Student: The target is a Sel1 repeat family protein from Enterobacteriaceae.

Target sequence: MKKLALPALFSLCCIASAGAADNELSLAKKALLGDYQAQRNLAYGYVHGWGKNGDADFIPQDSIRACAWRKVILLANQKTADSSDYMNESVDCQKVSAADNQDVWKLVWTIVNNLPH

Starting minibinder: NSSSEEEKRKLVREFVEKAHKLFDIYENSSSEEAKKEMKKIEKEIRELLKKIEKFPGFPENQKEFLKESFESLVKIINQ

Predicted complex (target, then binder):
Amino acid sequence: MKKLALPALFSLCCIASAGAADNELSLAKKALLGDYQAQRNLAYGYVHGWGKNGDADFIPQDSIRACAWRKVILLANQKTADSSDYMNESVDCQKVSAADNQDVWKLVWTIVNNLPH
Amino acid sequence: NSSSEEEKRKLVREFVEKAHKLFDIYENSSSEEAKKEMKKIEKEIRELLKKIEKFPGFPENQKEFLKESFESLVKIINQ
């Protein structure tokens, strides 16, 4: 049951068969398994966008997901996270409107609850 | 000063473990026993945040982040 806790919030996994999802999908899979570097790479991709729509490696720009993953990094990587991770959270979460902050935190706690322990 | 750094990491780890347990109970049960356990854990987190606030040399941005994360969790579980 916990392995399936993110179905509705992460429906983007349905596109994996197109090859373009290998970068976003493969990063998301590793990040959800607790891989620190994958979490950082995924957050970076959402901050900036990666590739172009239709490319095999496309990651859309998504400030809500970027901010959420920055917060997940801080909560899930106590031995590894450093001052740059705190700086990145501050900068990237400033790009999210106050109206969306509650949605960010709901996503954060859902992800954290489904990470391996 | 590795002893101080170890204690700070321990405090944050305790915070995260308790917050995760609080959210896990919230998602999986609505019984009166679950509600009692959730209130107990919430109180434990508040006491832990007081310890963190008073801990010498604990970075202010980290304390603010932990407070914000807890307040978000309280809002979620009290929806």
């Amino acid at each position: 049951m916990k392995k399936l806790a993110l179905p509705a919030l992460f429906s983007l996994c349905c596109i994996a068969s197109a090859g373009a999802a290998d970068n976003e999908l493969s990063l998301a899979k590793k990040a959800l398994l607790g891989d620190y570097q994958a979490q950082r790479n995924l957050a970076y991709g959402y901050v900036h966008g990666w590739g172009k729509n239709g490319d095999a490696d496309f990651i859309p720009q998504d400030s809500i997901r970027a901010c959420a993953w920055r917060k997940v990094i801080l909560l899930a990587n106590q031995k590894t996270a450093d001052s740059s991770d705190y700086m990145n959270e501050s900068v990237d979460c400033q790009k999210v409107s106050a109206a969306d902050n509650q949605d960010v935190w709901k996503l954060v706690w859902t992800i954290v609850n489904n990470l391996p322990h | 000063n590795s002893s101080s750094e170890e204690e700070k990491r321990k405090l944050v780890r305790e915070f995260v473990e308790k917050a995760h347990k609080l959210f896990d109970i919230y998602e999986n049960s609505s019984s009166e026993e679950a509600k009692k356990e959730m209130k107990k854990i919430e109180k434990e987190i508040r006491e832990l945040l007081k310890k963190i606030e008073k801990f010498p040399g604990f970075p202010e941005n980290q304390k603010e982040f932990l407070k914000e994360s807890f307040e978000s969790l309280v809002k979620i579980i009290n929806q």

Every structure and binding effect here is computed, not measured.

What does the binder mutant D24Q+S69R do?

Tutor: D24 grazes target N113, and S69 rests against target W105. The pair is predicted to diminish binding greatly. No reliable pose emerges, but arginine may be too long for the space serine occupies.

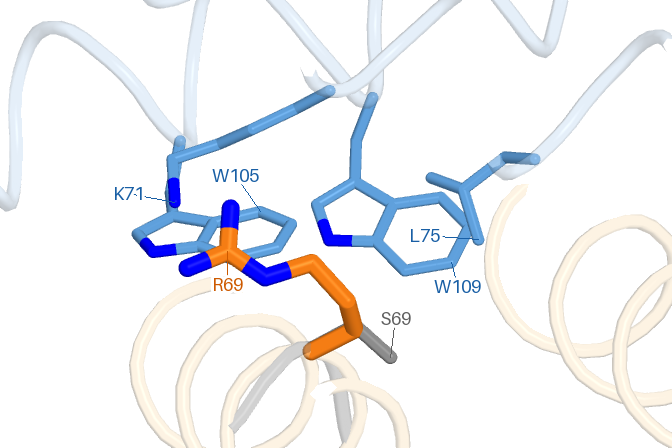
S69R laid onto the earlier pose, with the old side chain gray, the new one orange, and target K71, L75, W105 and W109 blue. These views use one predicted model apiece and draw its polar contacts as dashes; the text goes by what most predictions agree on, which may be fewer bonds.

Student: And D24Y+S69H, at the same positions?

Tutor: Again the old residues lie by target N113 and W105. The predicted effect is strongly negative, with no dependable pose. A ring at 69 could crowd the tryptophan, though either swap may be responsible.

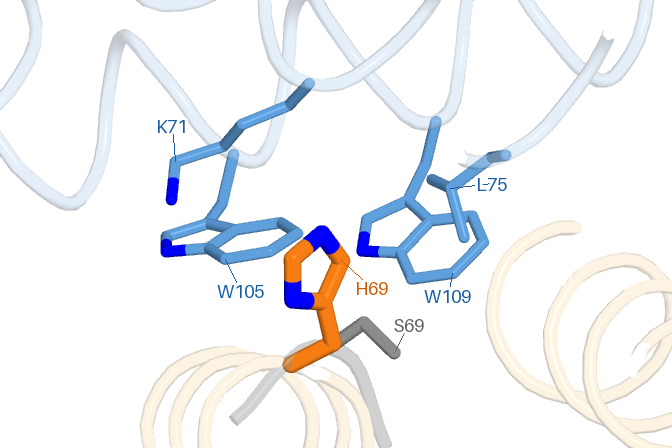
S69H beside target K71, L75, W105 and W109.

Student: What about F65V+S72V, in helix 3?

Tutor: F65 nestles among target K71, L74, L75, Y86, E89 and W105, while S72 touches W105 and hydrogen-bonds to W109. This mutant is predicted to diminish binding. The pose shifts, leaving V65 with only target L75 and W105, and V72 against Q102 and W105. Valine probably cannot fill the phenylalanine's pocket.

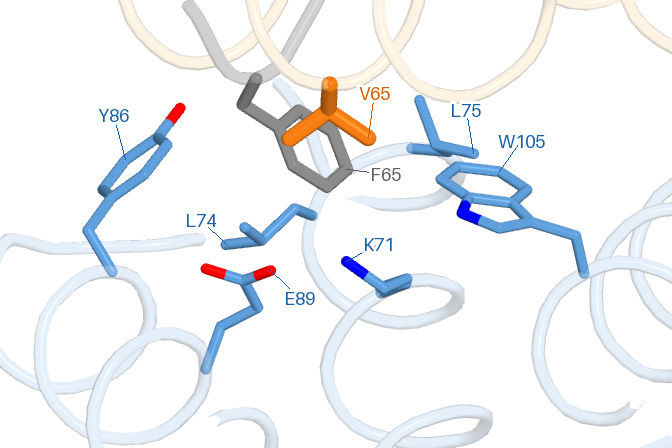
F65V among target K71, L74, L75, Y86, E89 and W105.

Student: Suppose the pair is F65V+L73K.

Tutor: F65 fills that pocket, and L73 leans on target W109. Predicted binding falls sharply, and the binder cannot be placed with confidence. Burying a charge beside the tryptophan may compound the loss of the ring.

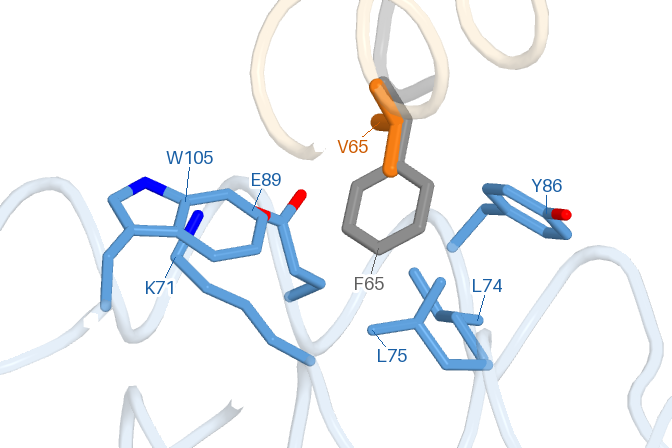
F65V laid onto the earlier pose, with target K71, L74, L75, Y86, E89 and W105.

Student: How does V16T+F23K fare, in helix 1?

Tutor: V16 contacts target L75, and F23 lies against W109 and N113. The swaps have a large negative predicted effect. T16 only brushes target L75 and Q78, while K23 still reaches W109 and N113. These more polar side chains likely cover the hydrophobic surface less well.

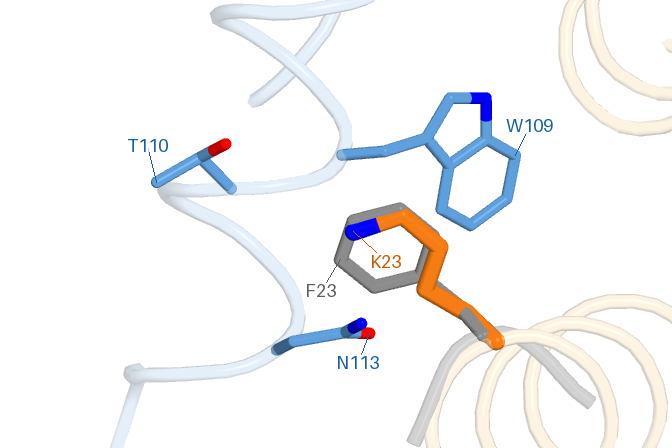
F23K with target W109, T110 and N113.

Student: And A19V+S72E?

Tutor: A19 sits on target W109; S72 hydrogen-bonds to it and touches W105. Binding is predicted to diminish substantially. V19 stays on target W109, but E72 keeps only W105. The lost bond, the new charge or extra bulk could each contribute.

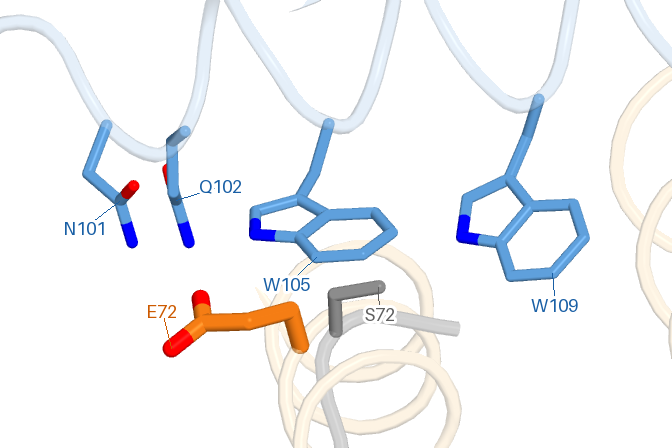
S72E near target N101, Q102, W105 and W109.

Student: What happens with V12T+H20A?

Tutor: V12 skims target Q78, while H20 hydrogen-bonds to N113 and contacts H117. This pair is predicted to boost binding, and becomes the template for further swaps. T12 settles against target Q78, and A20 only grazes W109, V112 and N113. Binder R9 now reaches target Q78 and K79, and D24 hydrogen-bonds to target N113, although E68 loses its bond to target W105. Removing the bulky histidine may let helix 1 seat better, but neither swap is tested alone.

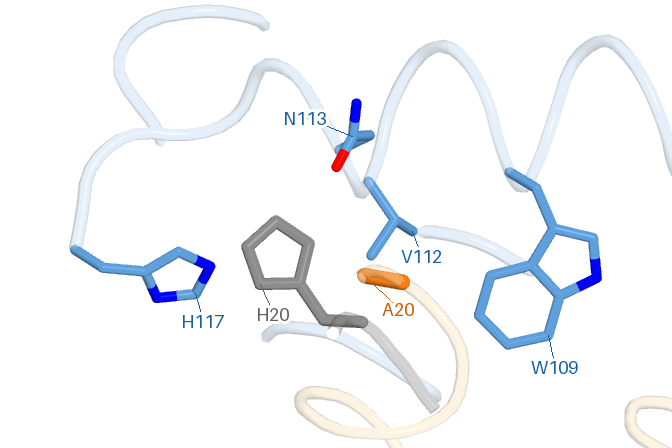
H20A with target W109, V112, N113 and H117.

Student: On that template, what does R9N+L73G do?

Tutor: R9 lies along target Q78 and K79, and L73 against W109. The predicted effect is heavily negative. N9 retains target Q78, G73 makes no lasting contact, and binder D24 releases target N113. Glycine removes a hydrophobic side chain and may also loosen helix 3.

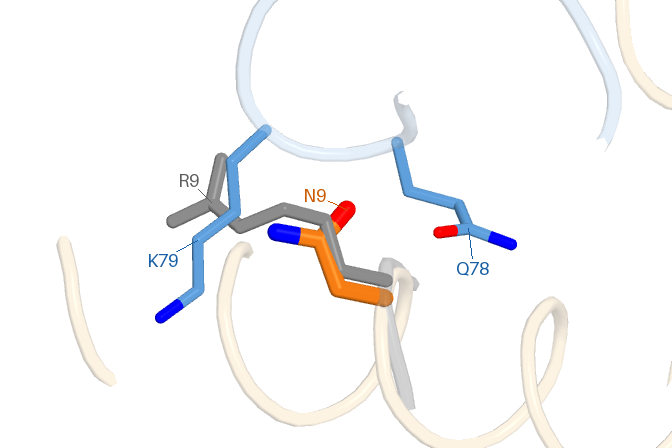
R9N beside target Q78 and K79.

Student: How about A20V+F65N?

Tutor: A20 lightly touches target W109, V112 and N113, and F65 occupies its pocket. Modelled binding drops steeply. V20 presses on target V112 and N113, but N65 holds only Y86. A small polar amide seems a poor substitute for the ring.

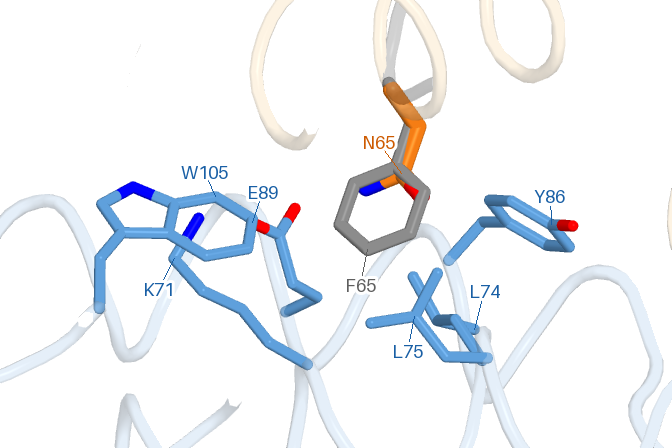
F65N among target K71, L74, L75, Y86, E89 and W105.

Student: And R9K+S69L?

Tutor: R9 meets target Q78 and K79, and S69 meets W105. The mutant is predicted to diminish binding severely, with no trustworthy pose. Since lysine preserves the charge at 9, crowding by leucine is the likelier cause.

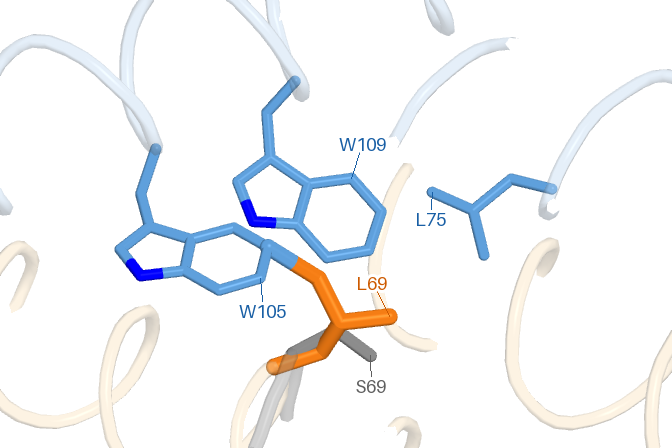
S69L with target L75, W105 and W109.

Student: What comes of F65Q+S72Y?

Tutor: Both old residues touch target W105, F65 from within its pocket. Here the predicted effect is strongly negative. Y72 spreads over target N101, Q102 and W105, while Q65 scarcely reaches L74, Y86, E89 and W105. A ring at 72 apparently cannot make up for one lost at 65.

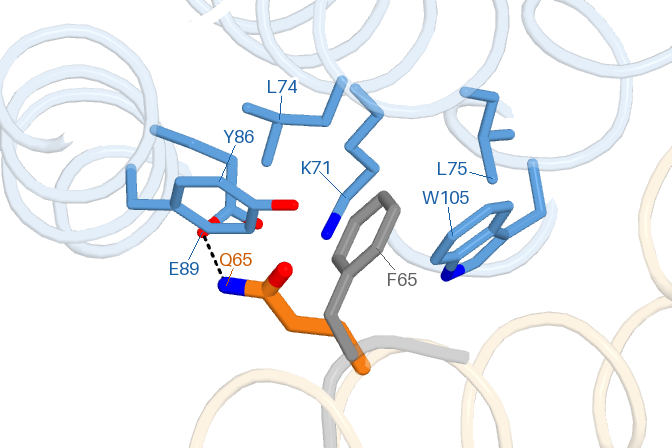
F65Q among target K71, L74, L75, Y86, E89 and W105.

Student: What about R9N+S69D?

Tutor: In the template, R9 contacts target Q78 and K79, and S69 contacts W105. Binding is predicted to diminish. In a different pose, D69 forms a salt bridge with target K71 and hydrogen bonds with N101 and W105, while N9 bonds to target S83 and touches Y86. These polar links presumably do not repay the rearrangement.

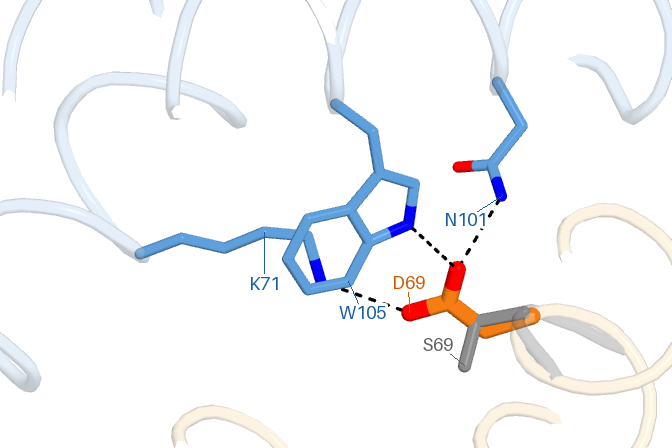
S69D with target K71, N101 and W105, the old binder laid onto the new pose.

Student: And R9Q+E68Q?

Tutor: R9 rests on target Q78 and K79. E68 touches target W105 and salt-bridges to K71, but sits near the like-charged E89. Predicted binding is essentially unchanged, so the template stays. Q9 keeps the arginine's partners, and Q68 just brushes target W105. Losing attraction and repulsion together may cancel out.

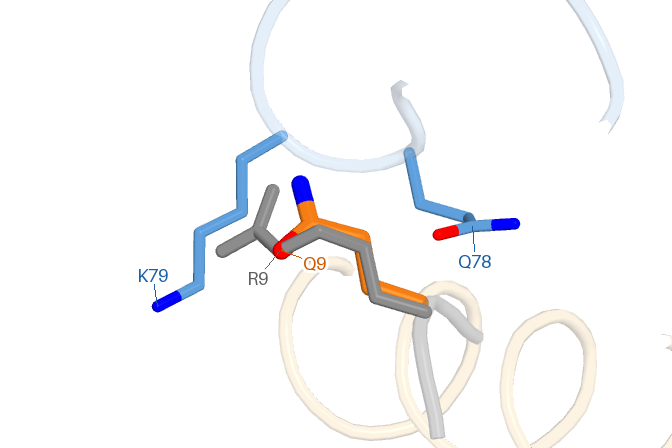
R9Q beside target Q78 and K79.

Student: What does R9D+E68Y give?

Tutor: It replaces the same arginine by target Q78 and K79, and the glutamate bridging to K71. The predicted effect is about neutral, and neither swap is kept. D9 contacts target Q78, while Y68 lies on target W105 and hydrogen-bonds to N101. Neither original charge appears essential.

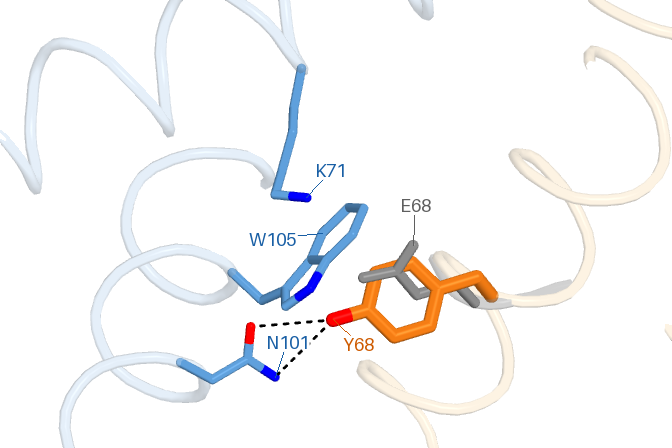
E68Y with target K71, N101 and W105.

Student: How does D24H+S69V turn out?

Tutor: D24 hydrogen-bonds to target N113, and S69 sits on W105. The predicted effect is negative. H24 merely grazes target N113. V69 contacts target W105 and W109, but binder F65 and E68 both lose W105, suggesting that even valine displaces its neighbours.

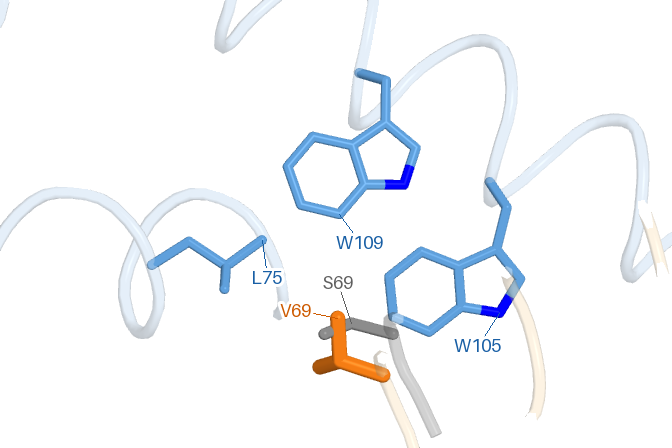
S69V with target L75, W105 and W109.

Student: And T12V+F58A?

Tutor: T12 touches target Q78, while F58, in a binder loop, has no stable target contact. The swaps are predicted to boost binding, making this the template. The restored V12 keeps target Q78, and A58 stays off the interface. Binder A20 gains target W109 and a backbone hydrogen bond to N113, F23 trades target T110 for K106, and D24 lets go of target N113. Contacts at the swapped positions do not explain the gain; perhaps the loop adjusts how the helices sit.

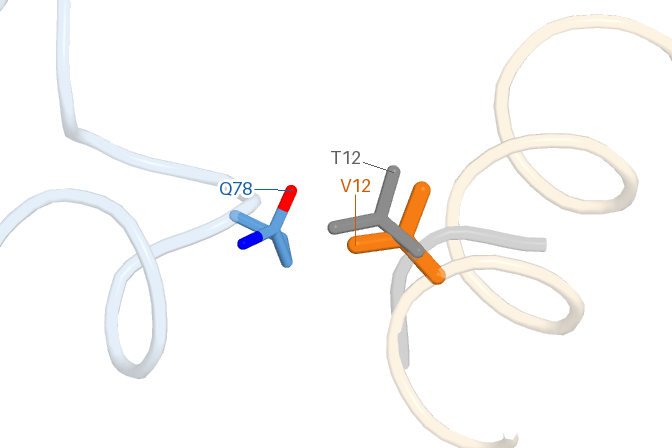
T12V beside target Q78.

Student: Which design comes out best overall?

Tutor: That last template, which differs from the start by H20A+F58A and is predicted to bind far better.

Its sequence: NSSSEEEKRKLVREFVEKAAKLFDIYENSSSEEAKKEMKKIEKEIRELLKKIEKFPGAPENQKEFLKESFESLVKIINQ

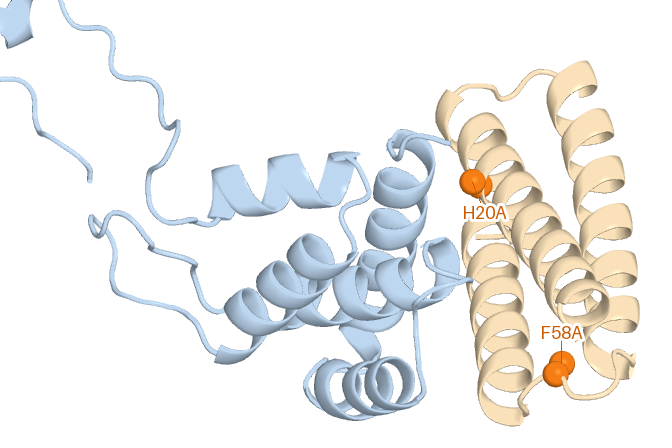
The final complex, target pale blue and binder pale orange, with H20A and F58A as orange spheres.

Student: What does this target want from a binder?

Tutor: The predictions favor hydrophobic cover for target L75, W105 and W109. On the binder, that means phenylalanine at 65 in the pocket lined by target L74, L75 and Y86, supported by nonpolar V16, F23, L73 and I76. They also favor small side chains at 19, 69 and 72, against the target's tryptophans, and the best design has alanine at 20 and 58. Binder positions 9 and 68 tolerate varied chemistry.

Because swaps come in pairs, these preferences are inferences. With that caution, the predictions argue against a smaller or polar residue at 65, anything larger than serine at 69, charge at 23, 72 or 73, and glycine at 73.